User: Here is a minibinder for a Mor transcription activator domain-containing protein from Sphingobium. How does it sit?

Target: MRGPGSYHGSDIFQAVADVIGVEATEKLCRALGGTRLYVPATIGAHHPIAVAVGPESAAKIADHFHRTVLALPKGLSRRERVLELRRTTEMTVQEIALATDYTEAGVYKILAEERGGQLDLFNTRIR

Starting binder: DNNFLKEILYGNFYGDIEEYLMSYGKETKEIEKKLKKAMKEKDKKKAIKTLKELLKLVKEHYKKYKDKKLKNIIEDVEDVIKIIENQ

Backbone model:
């Protein structure tokens, strides 16, 4: 599953990962996440992409994405990753805790806090 | 929004464009200075004007030298101008 700094449900993340691999894509998004980067025909050694992932991966990005804008996803905090995993997977609390480096008690606390926030949303008239 | 100009132009200062701007020509050095200033000031209008100046110069050099790198620069600069204008 996704490690620390997991990226918010992004078709862009997956498209880049198909070219340079998940690990390199995580490095790219950690460095440049939340930005919009024009990909030129050639990526030079000092380009932020090449600095983040190295020249080989940068060349693959240029080959596949030149003349496009990459809208790189913003990373999720550890808390946001817990909430995302709860919403989008069938992982147990134990599995979520391992994936996010929380204790099981930490995950339960996060989920309980989110349920309390959702209760506040229900305090308004529903219909 | 606040960083859009910097984000889009950031990729254009590296690679073939960087090599071209580092040429010994006085005109290319002046263009580089104007582009960096427009990025620092987040001045979209000045950035577009300067990119059009760059485009004119690269096209003149392409006519003389027929270098594939110059053609790549023309295409990249044209793309970036359109992206910024459509902001």
């Amino acid at each position: 599953m996704r490690g620390p700094g997991s990226y918010h449900g992004s078709d862009i993340f997956q498209a880049v990962a198909d070219v340079i691999g998940v690990e390199a894509t995580e490095k790219l998004c950690r460095a440049l996440g939340g930005t919009r980067l024009y990909v030129p025909a050639t990526i030079g050694a000092h380009h932020p992409i090449a600095v983040a992932v190295g020249p080989e991966s940068a060349a693959k990005i240029a080959d596949h994405f030149h003349r496009t804008v990459l809208a790189l996803p913003k990373g999720l905090s550890r808390r946001e990753r817990v909430l995302e995993l709860r919403r989008t997977t069938e992982m147990t609390v134990q599995e979520i805790a391992l994936a996010t480096d929380y204790t099981e008690a930490g995950v339960y606390k996060i989920l309980a806090e989110e349920r309390g926030g959702q209760l506040d949303l229900f305090n308004t008239r529903i219909r | 929004d606040n960083n859009f100009l910097k984000e889009i132009l950031y990729g254009n200062f590296y690679g073939d464009i960087e090599e071209y701007l580092m040429s010994y020509g006085k005109e290319t050095k002046e263009i580089e200075k104007k582009l960096k200033k427009a990025m620092k000031e987040k001045d979209k209008k000045k950035a577009i004007k300067t990119l059009k100046e760059l485009l004119k110069l690269v096209k003149e050099h392409y006519k003389k030298y027929k270098d594939k790198k110059l053609k790549n620069i023309i295409e990249d600069v044209e793309d970036v101008i359109k992206i910024i204008e459509n902001q």

Expert: Binder helices 1 and 4 lie against the target's strands, around R36, Y38, R67 and V69. The binder's Y10, Y14 and D16 reach the target stretch from T42 to P48. All structures and binding effects here are computed; none of these binders has been made or tested. Each mutant is compared with the reference, the best design so far.

User: What does D16N do? This helix 2 aspartate hydrogen-bonds to target T42.

Expert: The mutant is inferior by the score and has no reliable pose. Asparagine can still hydrogen-bond, so the charged carboxylate may be the better partner for the threonine.

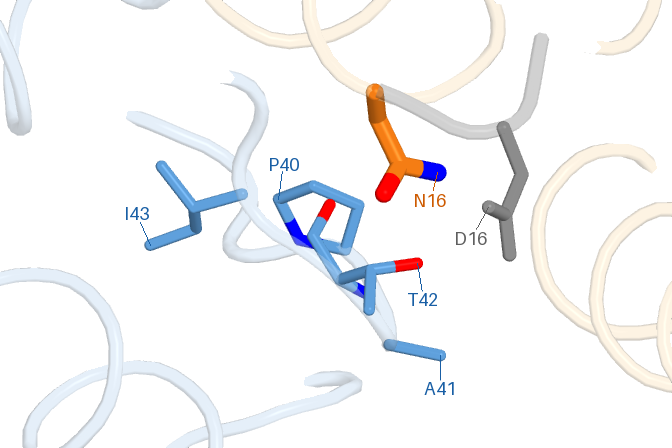
D16N overlaid on the reference pose near target P40 to I43, with the old side chain gray, the new one orange and target residues blue. Throughout, dashed lines are the polar contacts of just the one model drawn; only those that persist from model to model count as bonds in the text.

User: And E7D with D76R? E7 touches target T35 and binds R36 through a backbone hydrogen bond and a salt bridge. D76 hydrogen-bonds to target Y38 and the A41 backbone, and rests against Y38 and P40.

Expert: By the score, this pair is inferior, with an uncertain placement. Arginine cannot accept hydrogen bonds as aspartate does, but either substitution could be responsible.

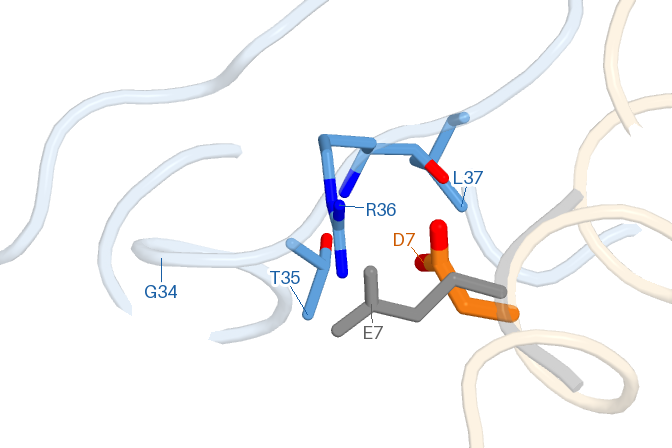
E7D overlaid on the reference pose beside target T35, R36 and L37.

User: Y14, in a loop, lies against target H46, H47 and P48. How does Y14R fare?

Expert: It is inferior by the score. No dependable pose emerges, so the contacts cannot tell us why.

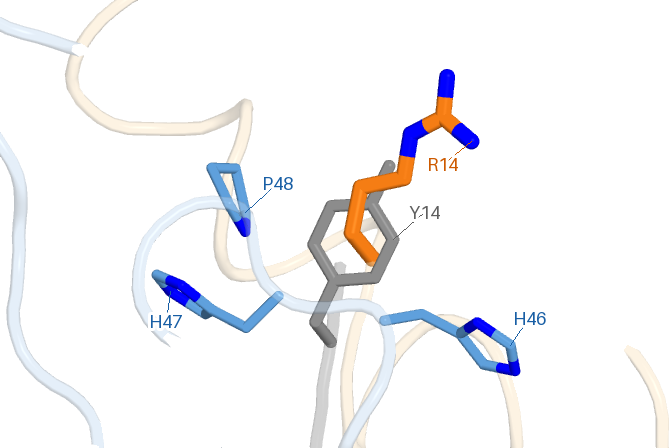
Y14R with target H46, H47 and P48.

User: Suppose E7A and D76A remove the acids facing target R36 and Y38.

Expert: That mutant is far inferior by the score, and its position is unresolved. Losing both sets of polar contacts is the likely cause, though their shares cannot be separated.

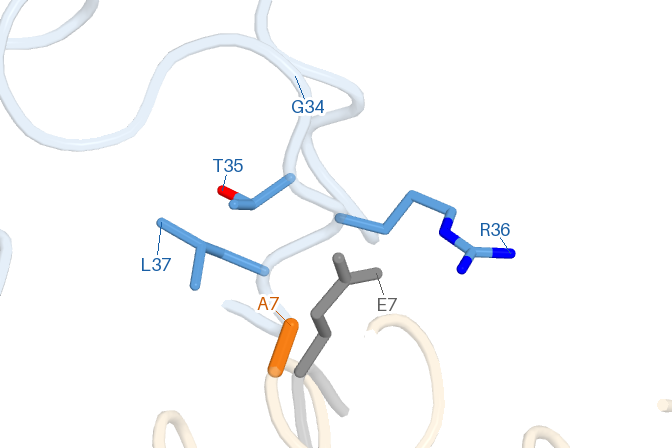
E7A overlaid on the reference pose near target T35, R36 and L37.

User: What about E7Q alone, at the contact with target T35 and R36?

Expert: The score is essentially unchanged. Q7 keeps the T35 contact and backbone hydrogen bond but loses the salt bridge. Binder I83 now reaches target V69, and binder Q87 hydrogen-bonds to R36. The charge at position 7 seems dispensable.

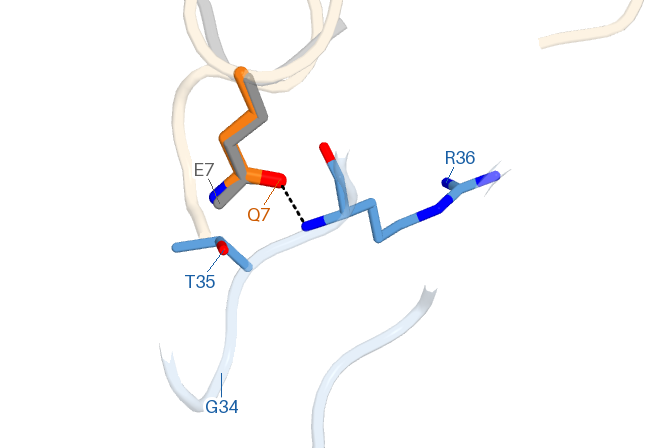
E7Q beside target G34, T35 and R36.

User: D79 leans on target Y38, hydrogen-bonds to it and forms a salt bridge with target R67. What happens with D79G?

Expert: The result is far inferior by the score, without a trustworthy pose. Glycine removes those side-chain interactions and may also loosen helix 4.

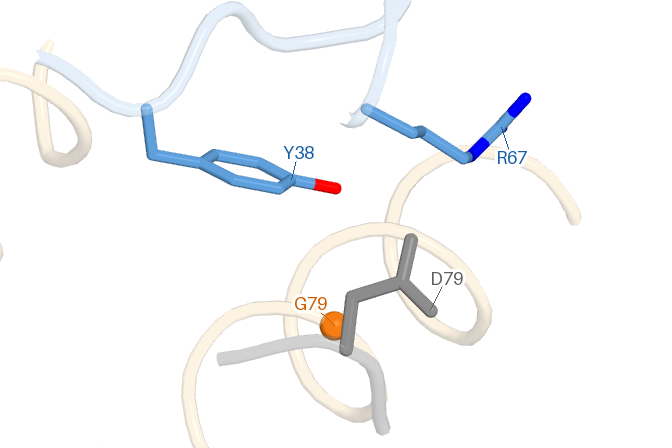
D79G with target Y38 and R67.

User: Next are N12A and Y14K together. N12 only grazes target Y38, while Y14 covers target H46 to P48.

Expert: This mutant is superior by the score and becomes the reference. A12 settles against Y38. K14 touches H47 and makes a backbone-to-backbone hydrogen bond with target G44, and binder D79 now also leans on target R67. A small, helix-friendly residue at 12 may allow a closer fit, but neither substitution can take the credit alone.

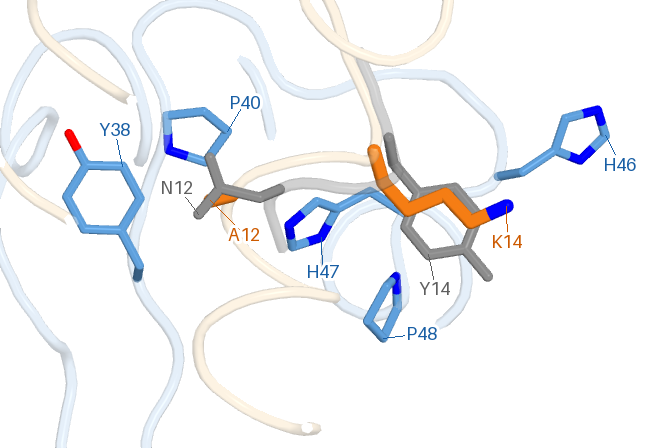
N12A and Y14K among target Y38, P40, H46, H47 and P48.

User: E85, on helix 4, has no lasting target contact. Does E85K matter?

Expert: It leaves the score about level. K85 makes no lasting contact either, which probably explains why reversing the charge is tolerated.

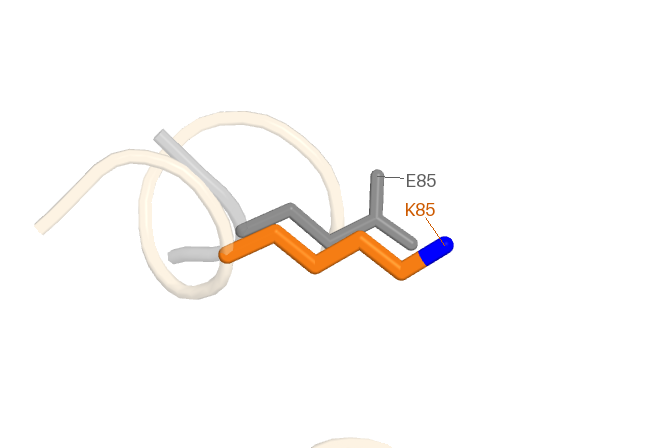
E85K, with no target residue near enough to draw.

User: How about K14V with D76N? K14 meets target G44 and H47, and D76 holds target Y38, P40 and A41.

Expert: Together they are far inferior by the score. V14 touches H46, H47 and P48 but lacks the G44 bond. N76 only rests on Y38, with both hydrogen bonds gone. Binder I8 gains target R36, while binder N72 loses A41 and V80 loses Y38. The missing hydrogen bonds plausibly matter, though the cost could come from either site.

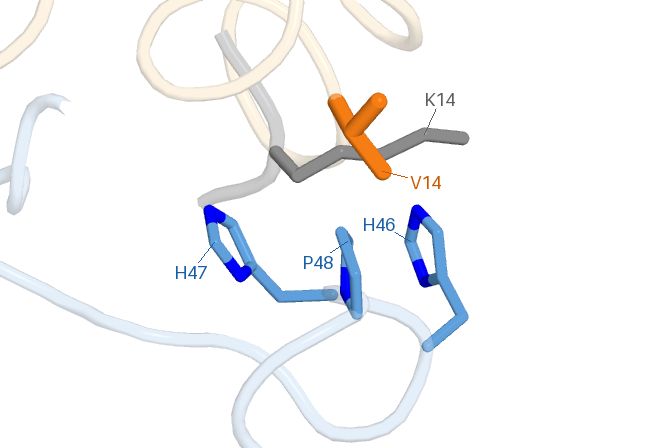
K14V beside target H46, H47 and P48.

User: I8, on helix 1, sits against target V69. What does I8F give?

Expert: A mutant far inferior by the score, with no convincing pose. The rigid ring may be too bulky for this spot.

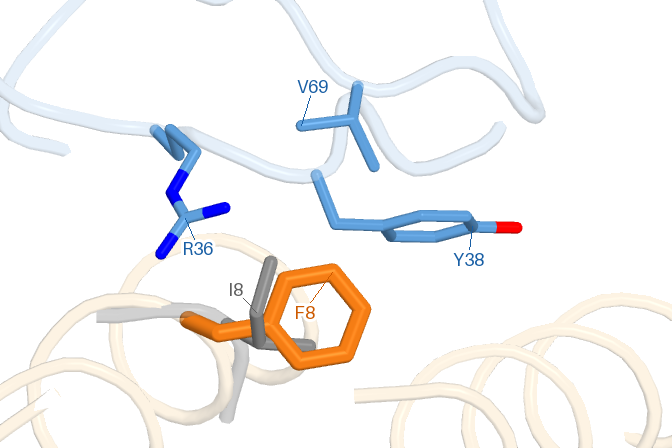
I8F overlaid on the reference pose near target R36, Y38 and V69.

User: And D76W alone, where the aspartate bonds to target Y38 and A41?

Expert: By the score it is far inferior, and it cannot be placed reliably. Tryptophan probably crowds the site while giving up the carboxylate's hydrogen bonds.

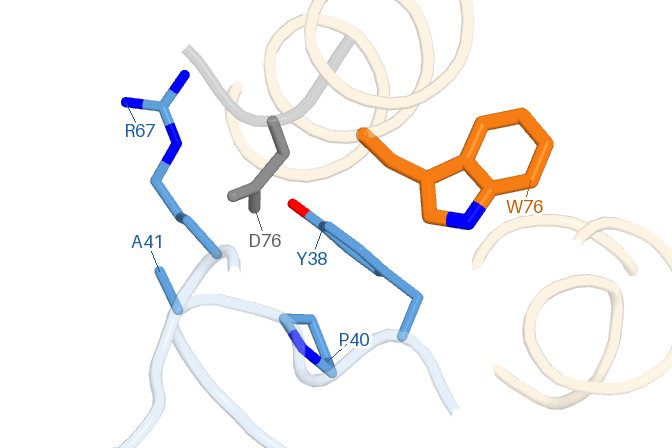
D76W with target Y38, P40, A41 and R67.

User: What about D76F, at that same contact?

Expert: Phenylalanine is also far inferior by the score, again with an uncertain pose. This site appears to need a compact hydrogen-bond acceptor, despite the neighboring target rings of Y38 and P40.

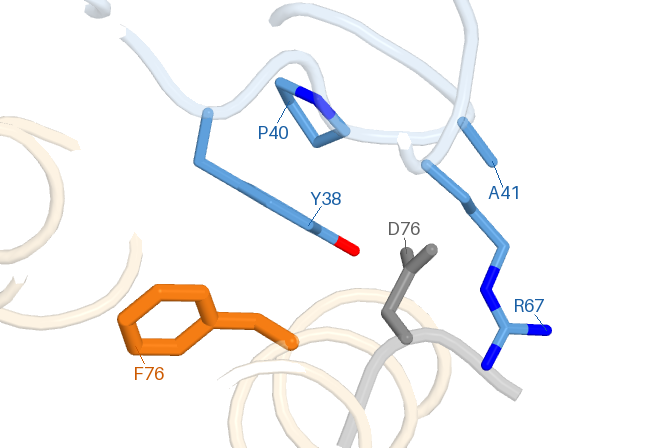
D76F with target Y38, P40, A41 and R67.

User: Now I8L with Y10F. I8 touches target V69, and Y10 touches target P48.

Expert: The score hardly moves, so the reference stays. L8 lies on target Y38 instead, and F10 retains P48. Binder E7 loses its bond to the target R36 backbone, and binder V80 loses Y38. An aliphatic residue at 8 seems to fit, and the hydroxyl at 10 looks unnecessary.

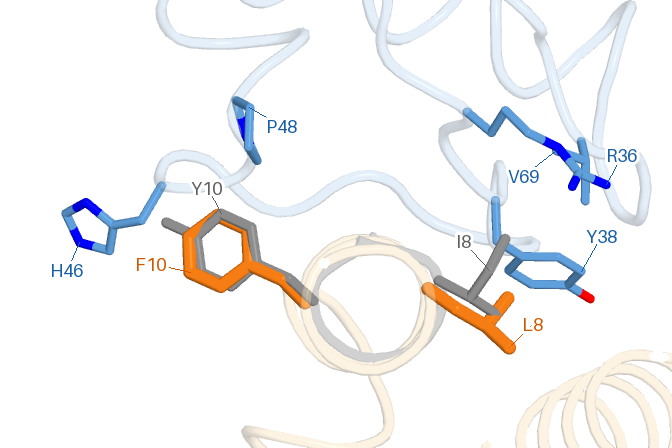
I8L and Y10F among target R36, Y38, H46, P48 and V69.

User: A12 rests on target Y38. How does A12F compare?

Expert: It proves far inferior by the score. F12 finds no stable target contact. Binder G11 loses its backbone hydrogen bond to target H47, and K14 loses target G44 and H47. New contacts, from binder I8 to R36 and K14 to P48, suggest that the ring forces the binder to shift.

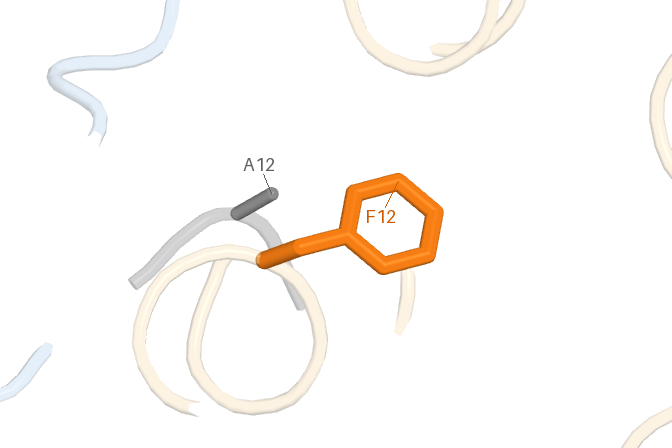
A12F with the reference binder overlaid on the new pose and no target residue near enough to draw.

User: The terminal Q87 just brushes target R36. What about Q87K?

Expert: It is roughly tied by the score. K87 puts a positive charge near R36, but a flexible chain end can probably accommodate the repulsion.

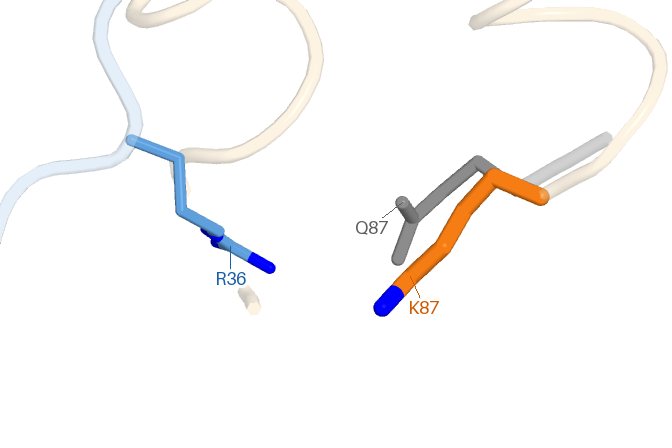
Q87K near target R36.

User: And A12G, removing the methyl that touches target Y38?

Expert: Glycine is inferior by the score. G12 scarcely reaches Y38, and binder K14 loses its target G44 bond while gaining P48. Alanine likely offers both a snug contact and a steadier helix.

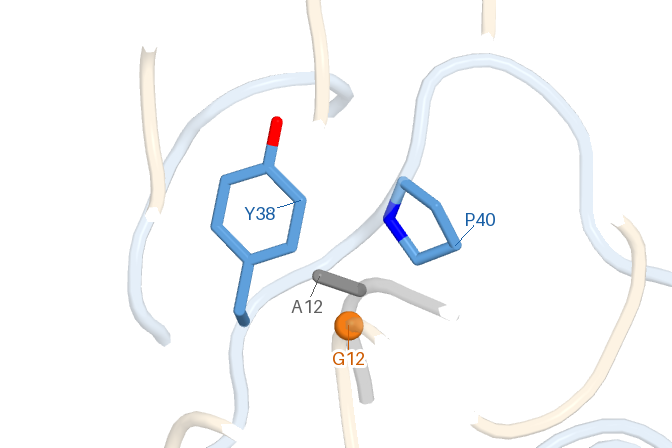
A12G beside target Y38 and P40.

User: What does E7D do by itself? In the reference, E7 touches target T35 and hydrogen-bonds to the R36 backbone.

Expert: It comes out superior by the score and is carried forward. D7 only skims target T35, R36 and L37, and binder Y10 loses target P48, so the contacts do not explain the gain. The result points to D76R as the liability in the earlier pair, although the background differs.

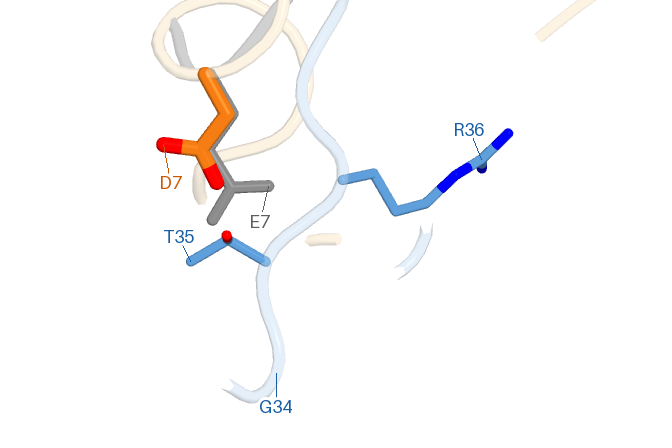
E7D beside target G34, T35 and R36.

User: Y10 now makes only glancing contact with target H47. How does Y10I do?

Expert: The mutant is superior by the score and becomes the reference. I10 restores contact with target P48, probably because a compact hydrophobic side chain fits well against the proline ring.

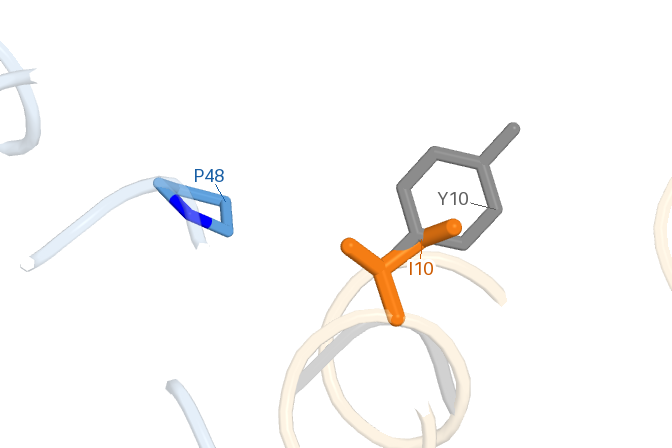
Y10I with target P48.

User: Which design is best overall?

Expert: The one carrying E7D, Y10I, N12A and Y14K. It is far superior to the start by the score, with a confidently predicted interface.

Final binder: DNNFLKDILIGAFKGDIEEYLMSYGKETKEIEKKLKKAMKEKDKKKAIKTLKELLKLVKEHYKKYKDKKLKNIIEDVEDVIKIIENQ

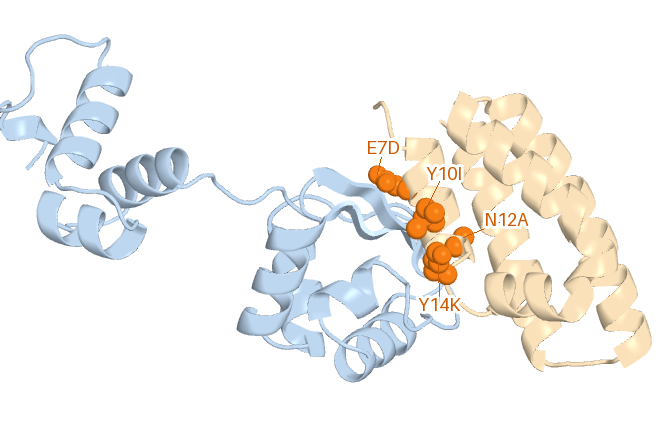
The final complex, with the target pale blue, the binder pale orange and side chains that differ from the start as orange spheres.

User: So what does this target want from a binder?

Expert: The predictions favor an interface built around target Y38. Binder D76 and D79 hydrogen-bond to it while also engaging the target's A41 backbone and R67, respectively. Binder I8, A12, V80 and I83 surround it with nonpolar contacts. Position 8 suits an aliphatic side chain, and 12 suits alanine.

Along the target's T42 to P48 stretch, the models favor binder D16 at T42, I10 at P48, and backbone hydrogen bonds from G11 to H47 and K14 to G44, though lysine's own contribution is not isolated. Position 7 does well with aspartate and needs no salt bridge. In the final model, binder D1 pairs with target R36 and binder E75 with target R67, but neither binder position is varied.

The predictions argue against aromatic rings at binder positions 8, 12 and 76, glycine at 12 or 79, arginine at 14 and asparagine at 16. Lysine at 85 or 87 makes little predicted difference.